The binder, an antibody Fv, covered a largely helical surface of a MerR family transcriptional regulator from Bacteroidota, along with an adjoining loop and strands. This surface mixed acidic side chains with leucines, aromatic rings and a few basic residues. All structures and binding effects described here are computational estimates that only experiments could confirm.

Target: MTNNEYITLASLCDHYQIEMTFIEDLKNNDLLEITYLENAPCIHQEALRHLEKMFRLHQDLQINVAGIDAVFHLLNQVEDLQHQIQNLQHRLQIYE

Starting design: VH: QVQLVQSGAEVKKPGSSVKVSCKASGYSLLNSYINWVRQAPGQGLEYLGIINFFAGTPNYNEKFKGRVTITADKSTSTAYMELSSLRSEDTAVYYCARSRRISSPYFIPFTVWGQGTMVTVSS VL: DVVMTQSPLSLPVTLGQPASISCRSSQSLVDSRGHNQLYWFQQRPGQSPRRLIYQASNRDSGVPDRFSGSGSGTDFTLKISRVEAEDVGVYYCMQLLEFPYTFGQGTKLEIK

Predicted complex (target, then binder):
Amino acid sequence: MTNNEYITLASLCDHYQIEMTFIEDLKNNDLLEITYLENAPCIHQEALRHLEKMFRLHQDLQINVAGIDAVFHLLNQVEDLQHQIQNLQHRLQIYE
Amino acid sequence: QVQLVQSGAEVKKPGSSVKVSCKASGYSLLNSYINWVRQAPGQGLEYLGIINFFAGTPNYNEKFKGRVTITADKSTSTAYMELSSLRSEDTAVYYCARSRRISSPYFIPFTVWGQGTMVTVSS
Amino acid sequence: DVVMTQSPLSLPVTLGQPASISCRSSQSLVDSRGHNQLYWFQQRPGQSPRRLIYQASNRDSGVPDRFSGSGSGTDFTLKISRVEAEDVGVYYCMQLLEFPYTFGQGTKLEIK
């Protein structure tokens, strides 16, 4: 089992200057999982990169939670299409 | 506040089909998977299948492949599960449940459940 | 398919006493990232299932701290430190490692 790489919400909010209300909005829209370790709310380190992207969209571009969801939908579509392109390119190379 | 609202109870004859709807309220189904689960009276939970809501791509439990069809209507934010060739043992409460794709490989599974739809199959 | 086996299937408990529910899988539930893909659900009478514990040991927001999950690999446990009247219902483990996803049989918790 990998280690327990959890960050408390208090530490996260202090470090990144993120408002707790934004974290609550993400949770309420199923964009972030919060767990309790020793009765402190925490997130997993693997979610930190995702949260940073959501925070930048909110803070820097003033995009609300619904808009963040739409942005991530489009980013996931781009990623899926890039994988499809890579697969097709590999198949074409076989026929060269 | 996110909710999944399912269609009402149905009584069906053996050999017929039933189509249960599952409508999202208060949120978008972008990046959502809708799972279908059933529960026969007094019995445990049984998994039927899943759909990637936006792509419309389903995957079925092999036990039900050929009888179950799962679809999505993006314009109404509604997923459907249709079960054909009904038998008395298909009598159950049918649930939809949402899982979220956030960013590969990060998913948030089974956080929102519909209220359930009772389907009774009797002659 | 991955077989999930719960024990006990019926669990009468005195109010205020602890309860423990076992779940065993036919294969390891550890994914390539080292996470146990084992989930616990509570179904109160007449209600839809509710997620309690995700990835074996992580308690969901809004779930009382008397609930805890533990275990790894093939053997998992849900514990309730002090059972309350509102805890009556059926508890299910579920694996999300391999499609089709599968549930344990359920454990009916009752106050005796």

Numbering is sequential along each chain. Binder residues are marked VH or VL, and unmarked residues belong to the target. Each variant was compared with the baseline, the best design up to that point.

## Variant 1

Three mutations, VH I to L at position 102, VH S to G at position 103 and VL R to N at position 33, left predicted affinity about the same. VH L102 retained isoleucine's packing against L31 and H50 but lost its F72 contact and backbone hydrogen bond to N76. VH position 103 stayed marginal, and VL N33 gave up a salt bridge to E46. The contacts did not explain why these losses were tolerated. The starting design remained the baseline.

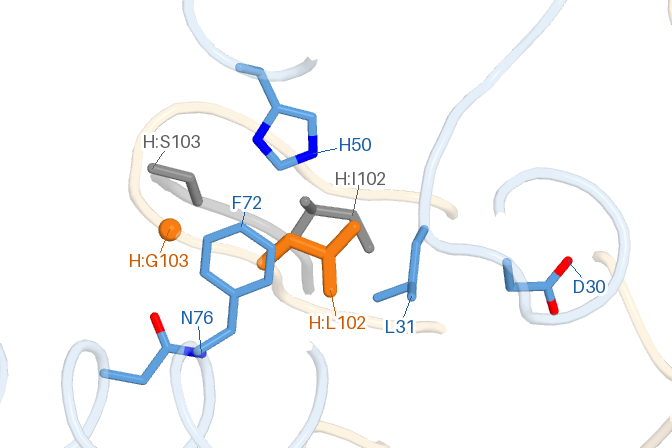
VH I to L at position 102 and S to G at position 103 near L31, H50, F72 and N76, with old side chains gray, new ones orange and target residues blue. In every panel, a dashed line is a polar contact in that particular model; a bond that most other predictions lack is treated as absent in the text.

## Variant 2

In VH, R to D at position 98, Y to L at position 106 and T to I at position 111 gave a far poorer predicted binder. It could not be placed reliably on the target. In the baseline, VH Y106 lay against A47 and H50 and hydrogen-bonded to the E33 backbone, while VH T111 hydrogen-bonded to D30. Removing both hydroxyls or placing an acid near D30 may have been responsible.

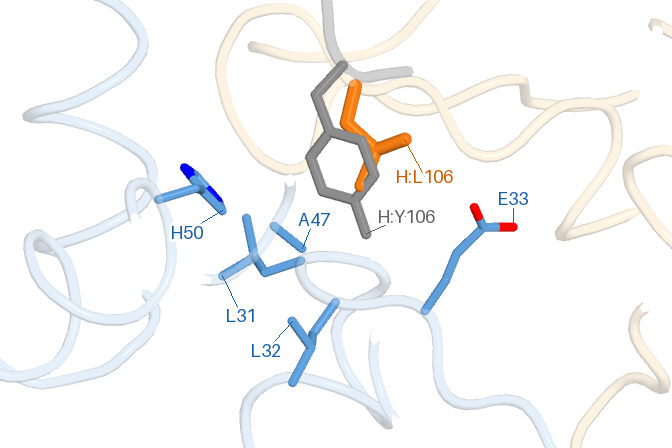
VH Y to L at position 106, superimposed on the baseline pose, near E33, A47 and H50.

## Variant 3

With VL R to L at position 59, the modelled interaction was essentially unchanged. Packing against Y36 disappeared, but the hydrogen bond to T35 survived, as expected for a bond made by the binder's backbone. The mutation was not kept.

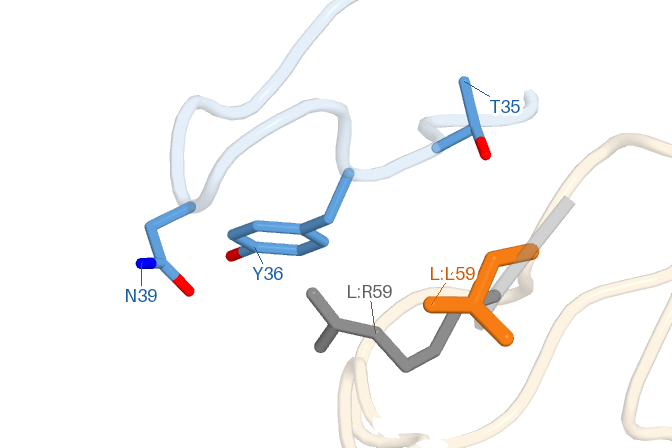
VL R to L at position 59 near T35, Y36 and N39.

## Variant 4

Combining VH F to M at position 54, VH R to N at position 98 and VL H to Q at position 35 was computed to be neutral, so the baseline stood. VH M54 kept H73 but lost Q77, VH position 98 still only grazed D30, and VL Q35 no longer packed against E46. VH Y106 also lost contacts, perhaps offset by a new hydrogen bond from VH S28 to D69.

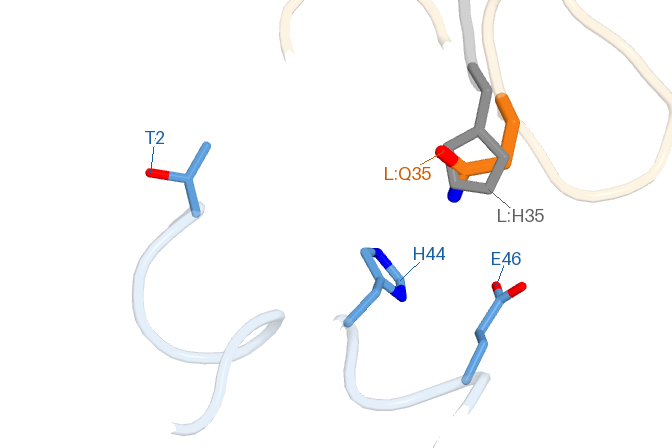
VL H to Q at position 35 near H44 and E46.

## Variant 5

After VH N to L at position 31, F to Y at position 54 and R to K at position 100, predicted affinity was higher. VH N31 had touched H73 and hydrogen-bonded to N76. The leucine spread across D69, F72 and H73, plausibly a better match for this partly aromatic helix face. VH K100 preserved the D69 salt bridge and shifted its hydrogen bond from the backbone of D30 to that of N29. VH Y54 kept only H73, and VH R101 lost its salt bridges to E79 and D80. All three mutations were carried forward, their separate contributions unresolved.

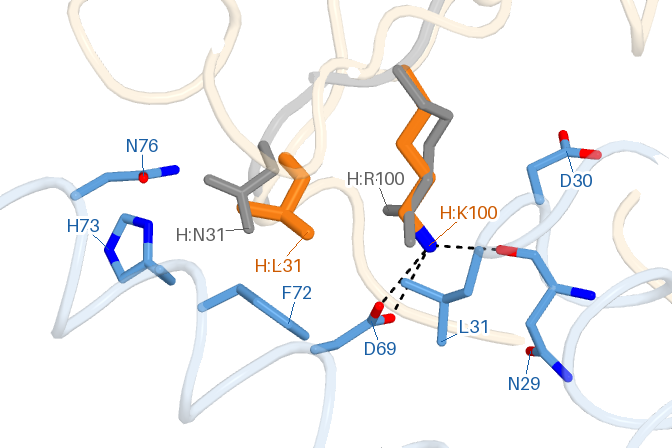
VH N to L at position 31 and R to K at position 100 near N29, D30, D69, F72 and H73.

## Variant 6

VH P to D at position 105 made the modelled interaction much stronger and entered the baseline. The proline had no stable target contact, whereas the aspartate formed a salt bridge with R49. Its neighbors VH S103 and VH S104 gained hydrogen bonds to H50 and E79, respectively. Besides pairing charges, replacing the rigid proline may have let CDR-H3 settle against the target.

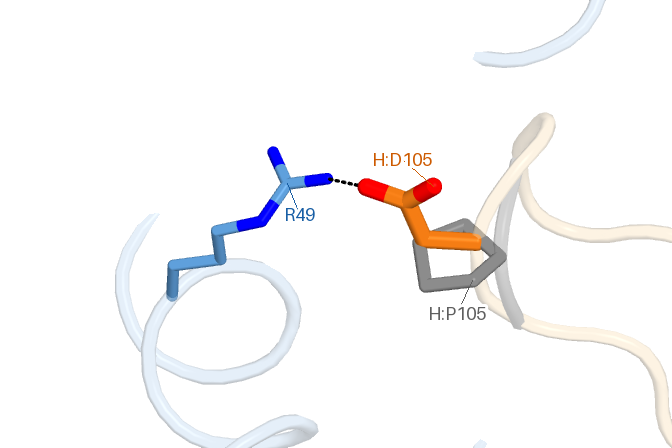
VH P to D at position 105 beside R49.

## Variant 7

In VL, S to D at position 32, Y to F at position 54 and S to D at position 61 produced a better predicted binder. VL D61 replaced serine's hydrogen bond to K27 with a salt bridge and added a hydrogen bond to Y36. VL F54 extended its packing from E33 and T35 to I34, while VL position 32 remained out of steady contact. Charge pairing and added packing were both plausible causes, and all three mutations were kept.

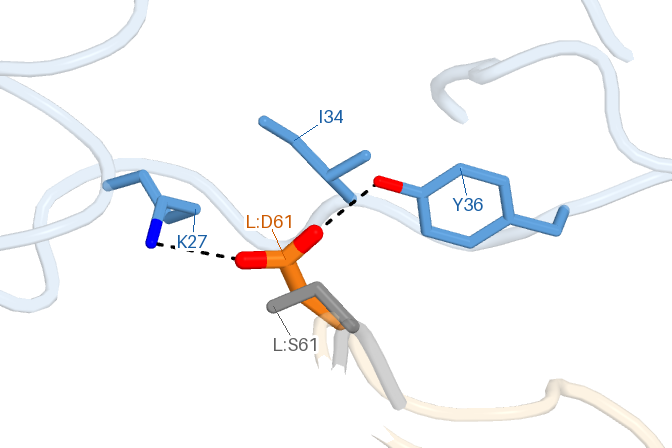
VL S to D at position 61 near K27, I34 and Y36.

## Variant 8

The VH mutations K to D at position 100, R to H at position 101 and P to L at position 109 were computed to be strongly unfavorable. No dependable complex emerged. Of the three original residues, only VH K100 had made substantial contacts, lying against D30 and pairing with D69. An aspartate there was probably repelled by both acids, although the other mutations could have altered the loop.

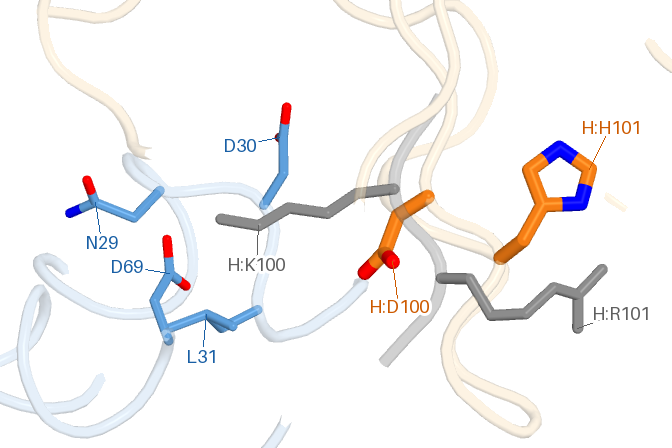
VH K to D at position 100 and R to H at position 101, superimposed on the baseline pose, near D30 and D69.

## Variant 9

Reverting VH Y to F at position 54 made no appreciable difference to predicted affinity, and tyrosine stayed. Either ring rested on H73. The hydroxyl thus appeared dispensable, suggesting that the gain in variant 5 came from VH position 31, 100 or both.

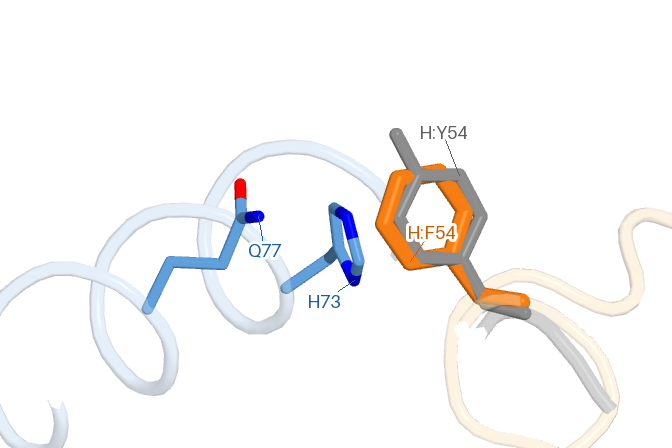
VH Y to F at position 54 near H73 and Q77.

## Variant 10

With VH I to Y at position 102, VH F to R at position 107 and VL F to R at position 54, predicted affinity was much lower. The binding geometry became uncertain, so only the old contacts offered clues. VH I102 had packed against L31 and F72, where tyrosine may have been too bulky. Arginine may also have been a poor substitute for the VL F54 ring along E33, I34 and T35. VH F107 had merely brushed E33.

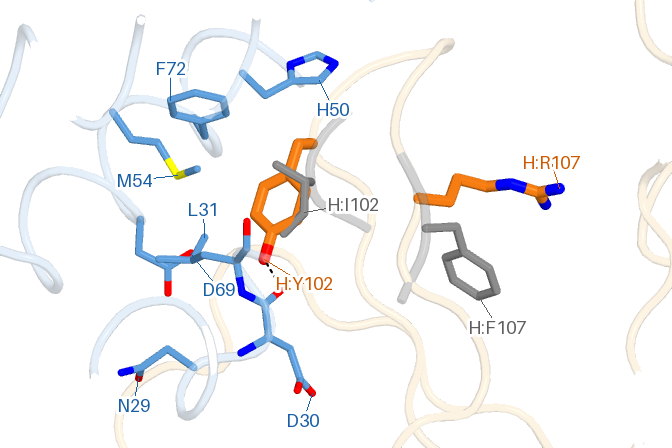
VH I to Y at position 102 and F to R at position 107 with L31, H50, M54 and F72.

## Variant 11

Mutating VH L to E at position 31, K to S at position 100 and S to R at position 104 left the modelled interaction far weaker. VH E31 hydrogen-bonded to H73 but lost the packing against D69 and F72, and VH S100 lacked the D69 salt bridge. VH R104 traded a hydrogen bond to E79 for a D80 salt bridge and contacts with H83. These gains apparently could not compensate for removing a positive charge and adding a negative one near D69.

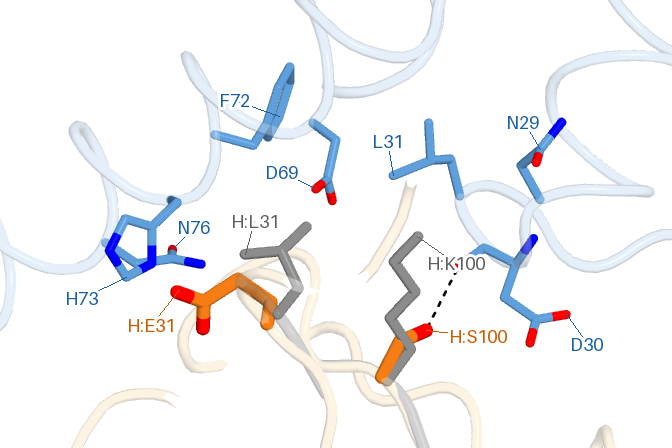
VH L to E at position 31 and K to S at position 100 near D30, D69, F72 and H73.

## Variant 12

Together, VH I to R at position 102, VH Y to Q at position 106 and VL D to T at position 61 yielded a much poorer predicted binder. VH R102 touched H50 instead of L31 and F72. VH Q106 lost the ring's contacts with L32, A47 and H50 and the hydrogen bond to the E33 backbone. VL T61 still touched Y36, but the salt bridges to K27 and, from VH D105, to R49 were gone. Lost hydrophobic packing and lost charge pairs probably both contributed.

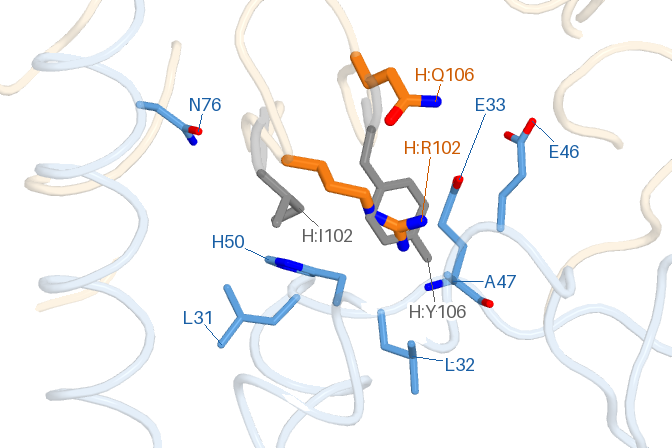
VH I to R at position 102 and Y to Q at position 106 near L31, L32, A47 and H50.

## Variant 13

VH R to K at position 98 was computed to be neither favorable nor unfavorable and was not adopted. In this baseline the arginine formed a salt bridge with D30, which lysine, with the same charge, maintained.

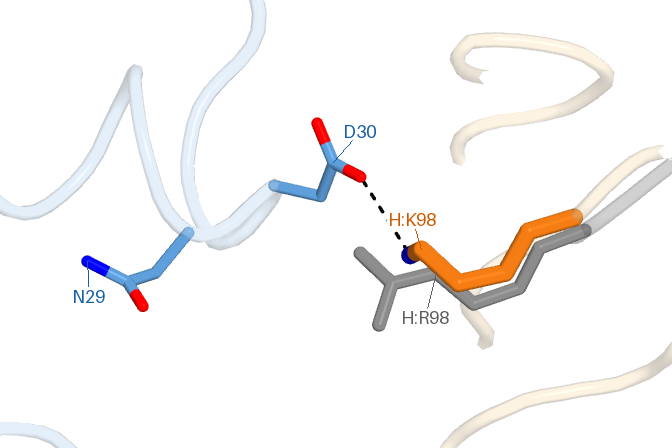
VH R to K at position 98 near N29 and D30.

## Variant 14

The combination of VH L to N at position 30, VH I to A at position 108 and VL N to H at position 58 sharply lowered predicted affinity. VH N30 lost A70, VH A108 no longer reached L31 or L32, and VL H58 kept its hydrogen bond to Y6 but lost T35. Reduced nonpolar packing was the likely cause, though no single mutation could be blamed.

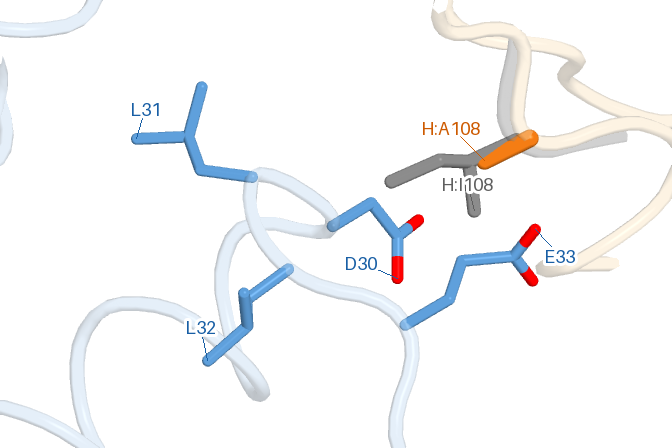
VH I to A at position 108 near L31, L32 and E33.

## Variant 15

VL N to W at position 58 was computed to be unfavorable. Tryptophan kept the packing against Y6 and T35 and also reached H44, but lost asparagine's hydrogen bond to Y6. VL H35 lost contact with H44, and VL R59 its hydrogen bond to N39, suggesting that the large ring disturbed its neighbors.

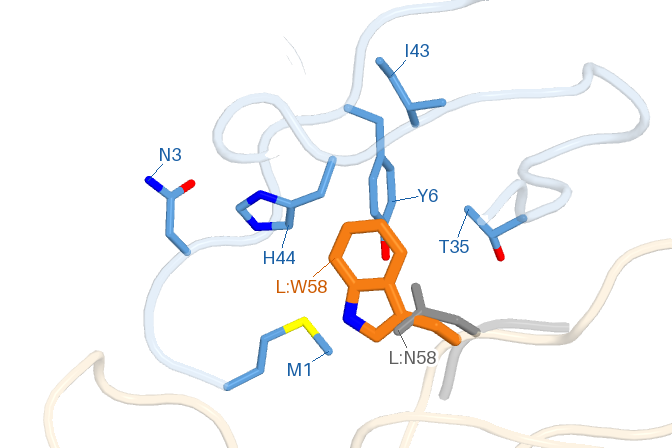
VL N to W at position 58 near Y6, T35 and H44.

## Final design and target preferences

Variant 7 was the best design overall, a far better predicted binder than the start, with a confidently modelled interface. It carried the new residues VH L31, Y54, K100 and D105 and VL D32, F54 and D61.

Final design: VH: QVQLVQSGAEVKKPGSSVKVSCKASGYSLLLSYINWVRQAPGQGLEYLGIINFYAGTPNYNEKFKGRVTITADKSTSTAYMELSSLRSEDTAVYYCARSKRISSDYFIPFTVWGQGTMVTVSS VL: DVVMTQSPLSLPVTLGQPASISCRSSQSLVDDRGHNQLYWFQQRPGQSPRRLIFQASNRDDGVPDRFSGSGSGTDFTLKISRVEAEDVGVYYCMQLLEFPYTFGQGTKLEIK

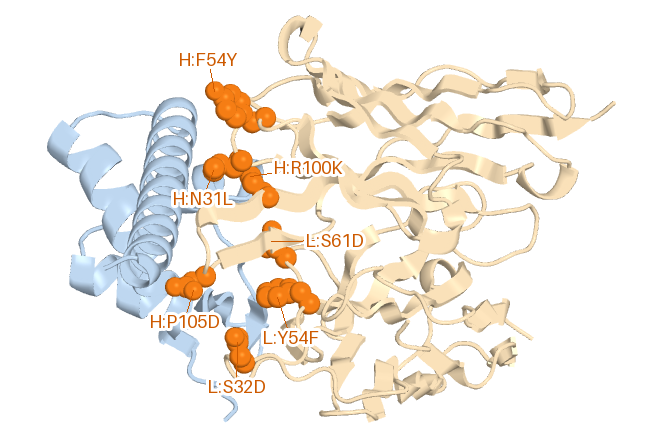
The final complex, with the target pale blue, the binder pale orange and side chains that differ from the start as orange spheres.

The predictions favored a hydrophobic center: aliphatic side chains at VH 102 and 108 against the patch formed by target L31, L32 and F72, tyrosine at VH 106 against A47 and H50, and leucines at VH 30 and 31 around H73. In VL, they favored an aromatic ring at position 54 along the target loop and a small hydrogen-bonding residue at position 58 beside Y6.

Around that center, they favored locally matched charges: a base at VH 100 for D69, an acid at VL 61 for K27 and, most clearly, an acid at VH 105 for R49. VH 54 and VL 59 tolerated the substitutions tried, and VH 98 accepted lysine.

The predictions argued against tryptophan at VL 58. Less certainly, because these mutations came in groups, they also disfavored acids near D30 or D69, bulky or charged residues at VH 102, and smaller or more polar replacements in the hydrophobic center.